Scientist: The target is small, acid-soluble spore protein N from Fictibacillus, or possibly one domain of it.

Its sequence is MPYHKDKQQAFQAAQQGYEQAIQSSSMLEAGGEEYGSRLKSFNQQKEEALMQIENAMETASEHQRVELDKLKAELLAIESQHPQM

The starting design, a 63-residue minibinder, is MITTEDIDALQEQFTKIITEFVKKNGGKLGKKQKEVYVKKIVNKITNSLIEAIDELEEEEEEE

The two are predicted to dock like this:
């Protein structure tokens, strides 16, 4: 009896964490006075998303793992575009 | 059998379609916000696609 419900829930949580992190990244544009606070928020949400991705990797199917790697790579690419001063 | 390349190709097509949709209908959203919305929408489509594929492939493996 496969209990794949937990792996789908973990995959969805990673997807939602990724979405929250990339949503936060959209607020880093322009810089502005709140840039430091927005960068801190993005880093927190990115770290949370990366943790959820790693948790999902533990039960991931082959297709899920490939997608999770892409999400992780994209979050790291956004980080490199907005390095902490 | 659905391959990683098949999924990659579908993601690319979805991204193109959704990009045009958001470009035409995104209103006052900035360029970066539009890119984020495209990624969010494509991500939701991709997750549902993979869930469905995994379920189909699991049924084939349970014979």
């Amino acid at each position: 009896m496969p209990y794949h419900k937990d792996k789908q829930q973990a995959f969805q949580a990673a997807q939602q964490g990724y979405e929250q992190a990339i949503q936060s990244s959209s607020m880093l544009e322009a810089g502005g006075e709140e840039y430091g606070s927005r960068l801190k928020s993005f880093n927190q949400q990115k770290e949370e998303a990366l943790m959820q991705i790693e948790n999902a990797m533990e039960t991931a199917s082959e297709h899920q793992r490939v997608e999770l790697d892409k999400l992780k790579a994209e979050l790291l690419a956004i980080e490199s575009q907005h390095p902490q001063m | 059998m659905i391959t990683t390349e098949d999924i990659d190709a579908l993601q690319e097509q979805f991204t193109k379609i959704i990009t045009e949709f958001v470009k035409k209908n995104g209103g006052k959203l900035g360029k970066k916000q539009k890119e984020v919305y495209v990624k969010k929408i494509v991500n939701k489509i991709t997750n549902s696609l993979i869930e469905a594929i995994d379920e189909l492939e699991e049924e084939e493996e349970e014979e």

Where does it sit?

Colleague: Every structure and binding outcome here is computed, not measured. The binder's second helix lies along target F11, Q15, Y18, E19 and I22. Its first helix meets target V66 and K70, and both reach target H63 and E67. Each trial modifies the best design so far, the baseline.

Scientist: Binder T4, in the first helix, rests against target V66. What does T4D do?

Colleague: It is predicted to be strongly deleterious. No reliable pose emerges, perhaps because a carboxylate is costly beside a nonpolar valine.

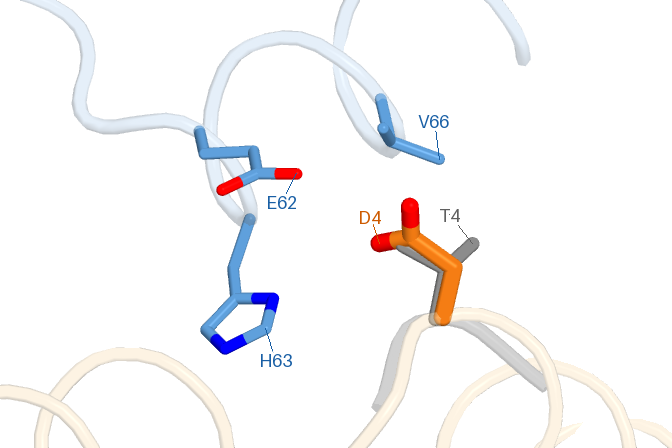
T4D is overlaid on the earlier pose near target E62, H63 and V66, with the old side chain gray, the new one orange and target residues blue. Here and below, any dashes link polar atoms that lie close in one sampled model; the discussion ignores those that don't recur across predictions.

Scientist: What about D8W, Q33Y and E58Q? Binder D8 and E58 form salt bridges with target K70 and K7, respectively, while Q33 has no steady partner.

Colleague: Predicted binding is weaker. The pose changes: the tryptophan meets target F11, H63, Q64 and E67, and the tyrosine meets target S26. Both salt bridges disappear, which may outweigh the added packing.

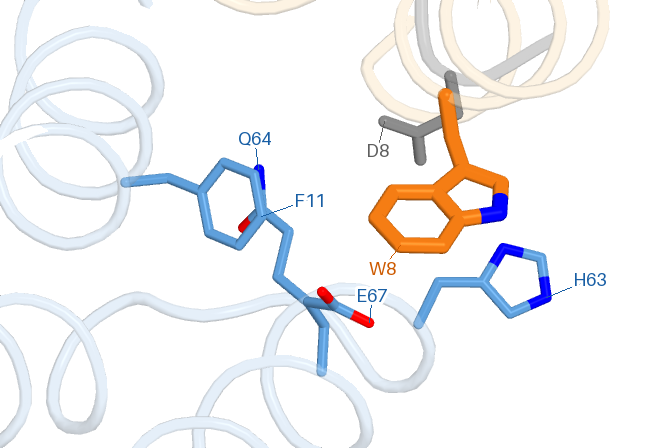
D8W is shown with target F11, H63, Q64 and E67, with the old binder overlaid on the new pose.

Scientist: Take I2T, I7F, K40R and E51R. Binder I2 and I7 contact target H63, K40 contacts target I22 and Q23, and E51 lies against target Q8.

Colleague: Together they are predicted to be neutral. Binder positions 2 and 7 largely let go, R40 shifts to target E19, and R51 stays on target Q8. Gains and losses elsewhere may balance out. The baseline stays.

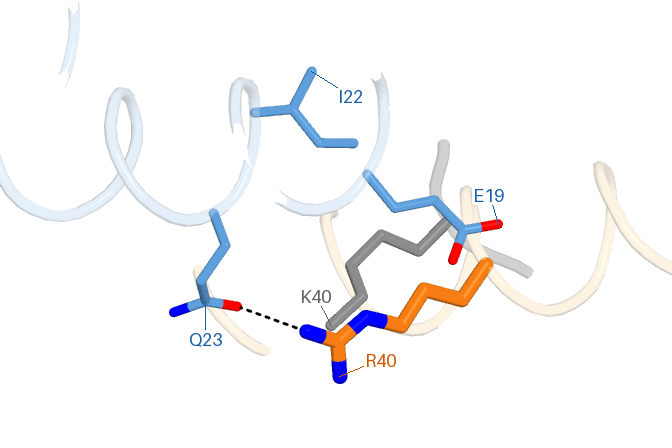
K40R is shown beside target E19, I22 and Q23.

Scientist: And N47T alone? This second-helix asparagine sits against target F11 and Q15.

Colleague: Predicted binding is far weaker. The binder cannot be placed confidently, so there are no contacts to explain why.

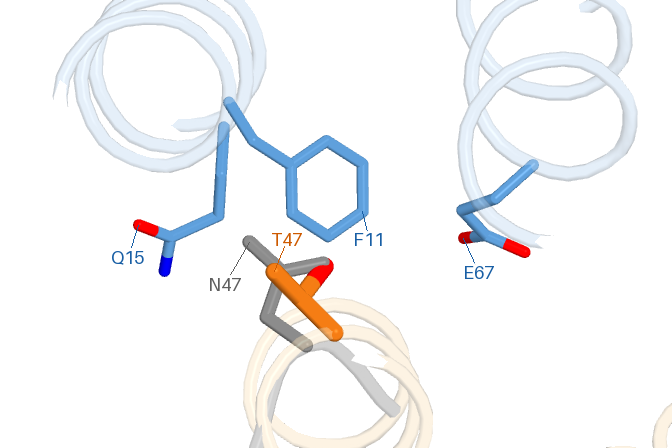
N47T is overlaid on the earlier pose near target F11, Q15 and E67.

Scientist: Suppose N47K comes with V36T and I50Y. Binder V36 touches target I22 and S26, and I50 nestles among target F11, H63, Q64 and E67.

Colleague: The set is predicted to be strongly deleterious, with no dependable pose. Larger side chains might crowd target F11, but no single change can be blamed.

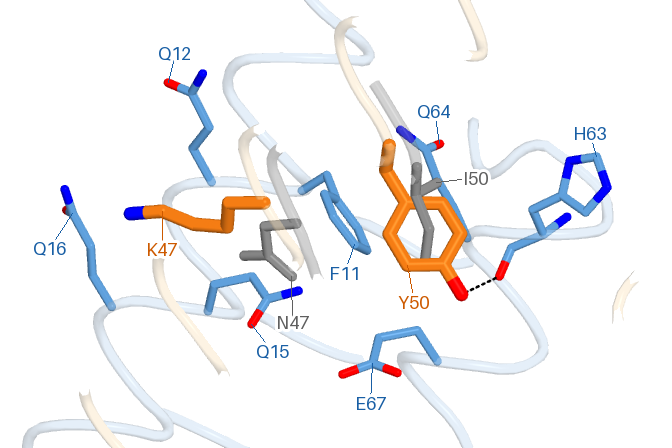
I50Y and N47K are shown with target residues including F11, Q15, H63 and E67.

Scientist: How do K32Q, E51L and E62L fare? Binder K32 touches target E29, E51 touches target Q8, and binder E62 has no steady contact.

Colleague: Predicted binding is essentially unchanged, so none is kept. Binder Q32 moves to target S26, L51 adds target F11, and L62 stays free. Extra nonpolar contact apparently brings no net gain here.

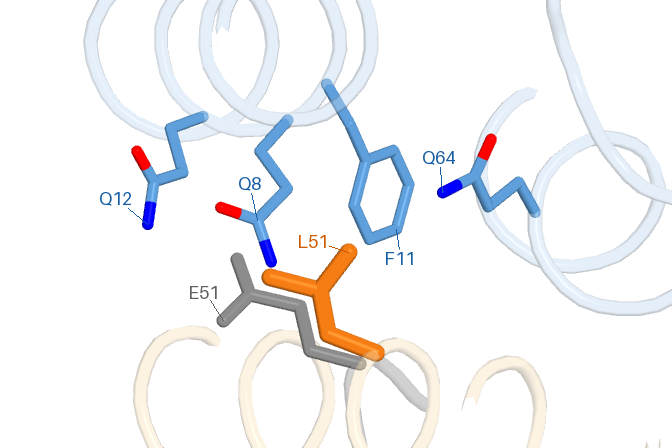
E51L is shown beside target Q8, F11, Q12 and Q64.

Scientist: Consider V36A, K40I and N43S, along the second helix. Binder V36 and K40 both touch target I22, while N43 meets target Y18 and hydrogen-bonds to target E19 and the Q15 backbone.

Colleague: Predicted binding is stronger, and all three enter the baseline. Binder A36 barely reaches the target, I40 lies against target E19 and I22, and S43 hydrogen-bonds to target Q15 while touching Y18. Isoleucine plausibly suits the nonpolar target I22, and smaller neighbours may let the helix settle.

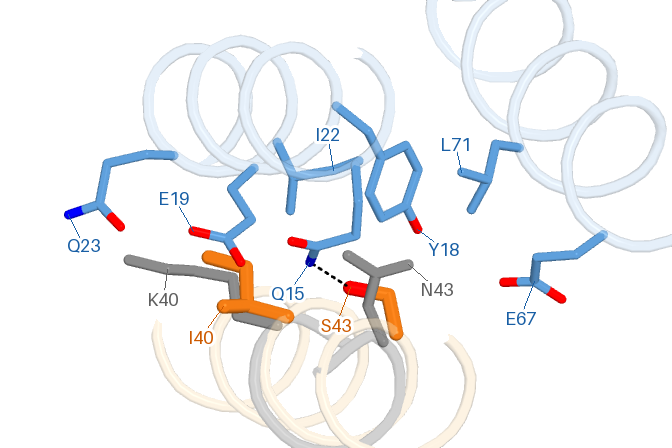
N43S and K40I are shown with target residues including Q15, Y18, E19 and I22.

Scientist: What of K32Q, T46S, D54Q and E57H? Binder K32 now hydrogen-bonds to the target L28 backbone, and D54 to target S61. Binder T46 rests on target E67, and E57 grazes target H63.

Colleague: They are predicted to be strongly deleterious. Binder Q32 turns to target E29 and H82, and Q54 to target Q64, while S46 and H57 only graze the target. The new hydrogen bonds may not replace the old ones or threonine's methyl packing.

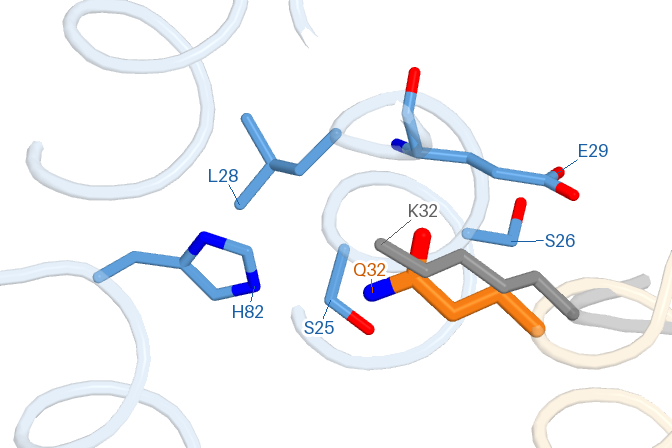
K32Q is shown near target S26, L28, E29 and H82.

Scientist: What if S43N restores the asparagine, alongside I2A and D54Y? Binder S43, I2 and D54 hydrogen-bond to target Q15, H63 and S61, respectively.

Colleague: Predicted binding is much weaker. Binder A2 keeps its backbone bond, but N43 trades target Q15 for E19, and Y54 lies against target S61 and Q64 without a hydrogen bond. Either lost bond could matter.

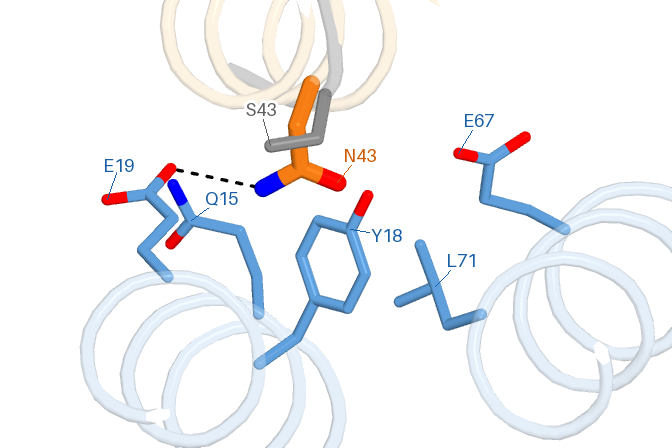
S43N is shown with target Q15, Y18, E19, E67 and L71.

Scientist: Next come M1P, I7V, K32R and N47T. Binder M1 is free, I7 touches target H63, K32 bonds to the target L28 backbone, and N47 meets target F11 and Q15.

Colleague: This combination is predicted to be beneficial and becomes the baseline. Binder P1 stays free, V7 loosens, R32 keeps the backbone bond, and T47 rests on target F11. Binder E51 gains a hydrogen bond to target Q12. N47T alone is predicted to harm the starting design badly, so its effect may depend on context, or its companions may compensate.

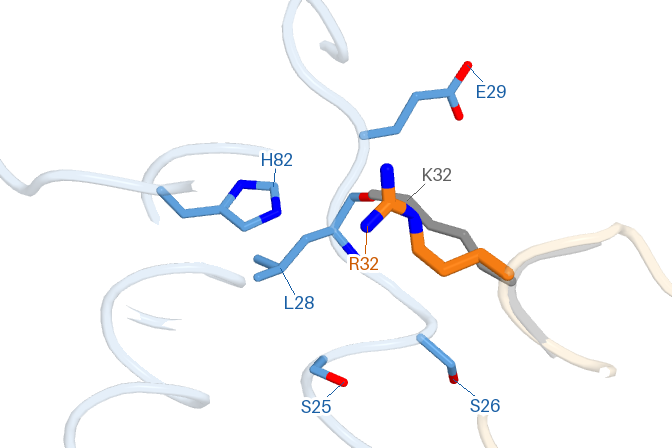
K32R is shown near target S26, L28, E29 and H82.

Scientist: And D8A, Q33N and L56M? Binder D8 pairs with target K70, Q33 brushes target S26, and L56 has no steady partner.

Colleague: Predicted binding is weaker. Binder N33 gains a hydrogen bond to target S26 and M56 stays free, but A8 loses the salt bridge, the likeliest cost.

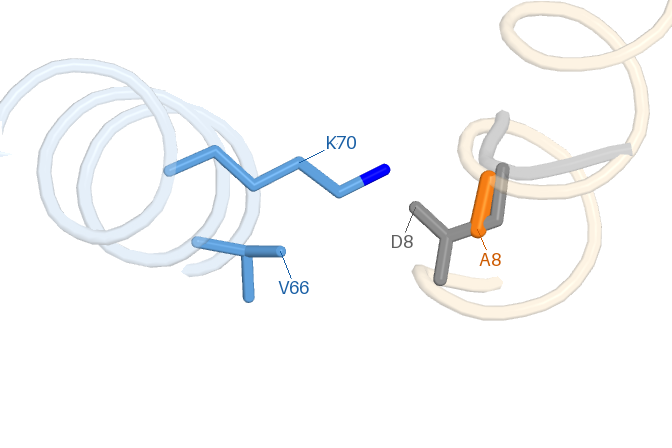
D8A is shown beside target V66 and K70.

Scientist: How about R32Q, I53N and D54L? Binder R32 bonds to target L28, I53 skims target H63, and D54 bonds to target S61.

Colleague: The trial is predicted to be deleterious. Binder Q32 and N53 preserve those contacts, while L54 lies against target Q64. Leucine's side chain cannot hydrogen-bond to target S61, which may explain the decline.

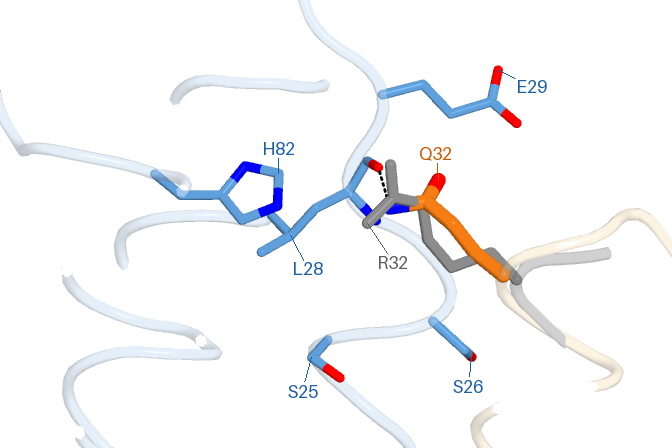
R32Q is shown near target S26, L28, E29 and H82.

Scientist: Now take T4L, Q33H, I40H and S43N. Binder T4 touches target E62, H63 and V66, and Q33 brushes target S26. Binder I40 spans target E19, I22 and Q23, and S43 bonds to target Q15.

Colleague: Much weaker binding is predicted. Binder L4 and H33 keep the same partners, but H40 exchanges its packing for a hydrogen bond to target E19, and N43 packs without hydrogen-bonding. That suggests trouble in the middle of the second helix.

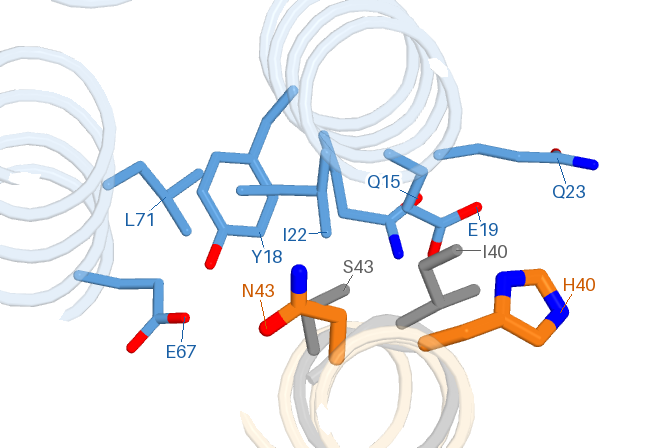
S43N and I40H are shown with target residues including Q15, Y18, E19 and I22.

Scientist: What happens with I2V, T4D, T46S and E51A? Binder I2 and T4 both meet target H63, T46 meets target E67, and E51 meets target Q8 and Q12.

Colleague: The group is predicted to be strongly deleterious. Binder D4 hydrogen-bonds to target H63 but loses its packing, and the other three positions lose most or all contact. This fits the earlier T4D result, though any of these losses could contribute.

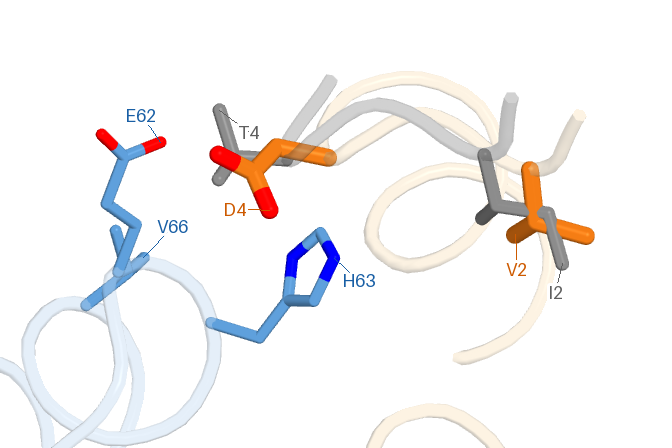
T4D and I2V are shown beside target E62, H63 and V66.

Scientist: And I40D, K44E, T47I and D54E? Binder I40 lies against target E19, with which K44 forms a salt bridge. Binder T47 touches target F11, and D54 bonds to target S61.

Colleague: Predicted binding is far weaker, and no trustworthy pose remains. Two new carboxylates near target E19 would probably repel it, although the other changes may also hurt.

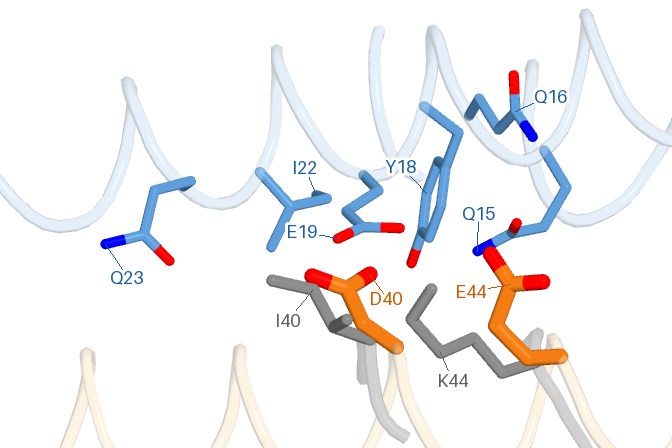
I40D and K44E are overlaid on the earlier pose near target residues including Y18, E19 and I22.

Scientist: What does E63Q do? This is the binder's C-terminal residue, with no steady target contact.

Colleague: It is predicted to be beneficial and joins the baseline. The glutamine has no steady partner either, so contacts don't explain the gain. Less negative charge near an acidic target might help.

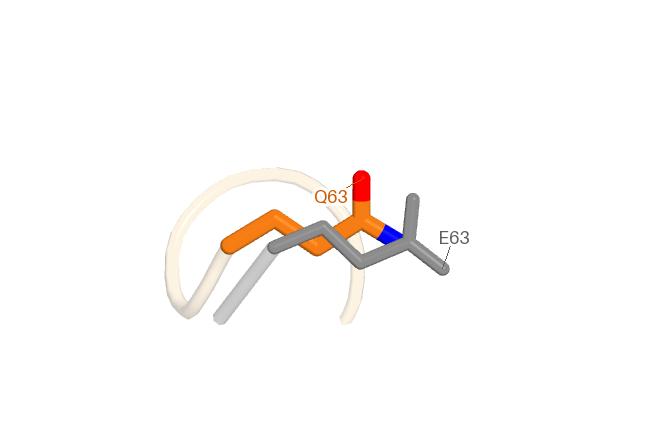
E63Q is shown with no target residue close enough to draw.

Scientist: Binder T46 rests against target E67. What about T46K?

Colleague: Predicted binding is much weaker. The lysine forms a salt bridge with target E67, but it also approaches the positive target K70, and binder Q11 loses its hydrogen bond to that glutamate. Repulsion and the displaced bond probably outweigh the new pair.

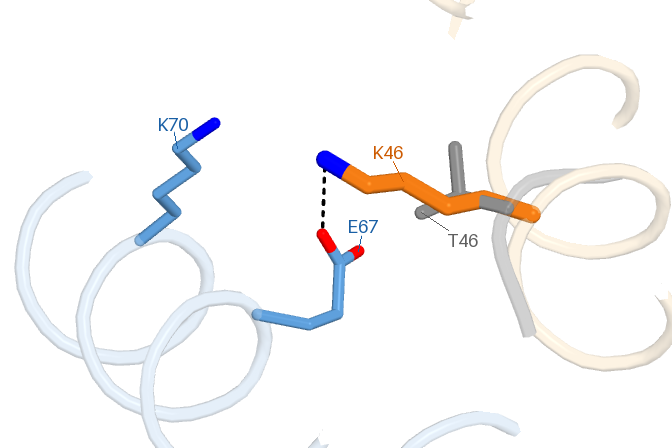
T46K is shown beside target E67 and K70.

Scientist: And S48K, at a second-helix serine with no steady partner?

Colleague: It is predicted to be neutral and is not kept. The lysine only brushes target Q12, presumably too lightly to matter.

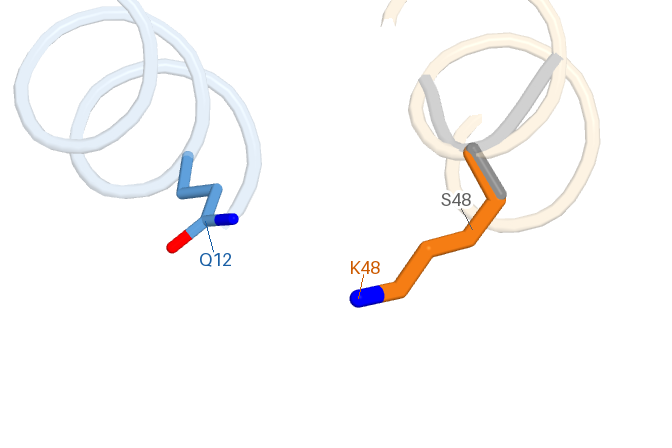
S48K is shown beside target Q12.

Scientist: Which design comes out best overall?

Colleague: The one carrying M1P, I7V, K32R, V36A, K40I, N43S, N47T and E63Q. Its predicted binding is far stronger than the starting design's, and its interface is modelled with confidence.

Its sequence is PITTEDVDALQEQFTKIITEFVKKNGGKLGKRQKEAYVKIIVSKITTSLIEAIDELEEEEEEQ

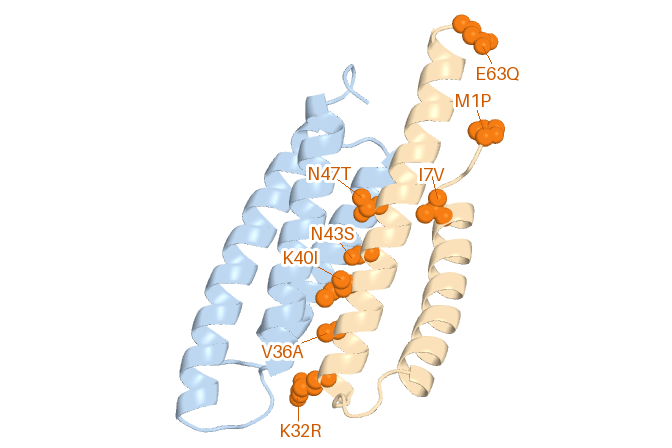
The final complex shows the target in pale blue and the binder in pale orange, with side chains that differ from the start as orange spheres.

Scientist: So what does this target want from a binder?

Colleague: The predictions favor compact side chains along the second helix. Nonpolar binder I40 covers target I22, and I50 covers target F11. Small, polar binder S43 bonds to target Q15, while threonines 46 and 47 rest on target E67 and F11, respectively. Near the N-terminus, binder T4 sits on target V66, and I2 makes a backbone hydrogen bond to target H63.

Around that core they favor matched polar partners: binder D8 with target K70, Q11 with target E67 and K70, R32 with target E29 and the L28 backbone, K44 with target E19, and D54 with target S61. Most of these preferences are inferred from grouped changes or the final pose.

The predictions argue most directly against aspartate at binder position 4 and lysine at 46. More tentatively, they disfavor acids facing target E19, bulky residues at binder positions 47 and 50, and trading the polar bonds of binder D8 or D54 for nonpolar contact.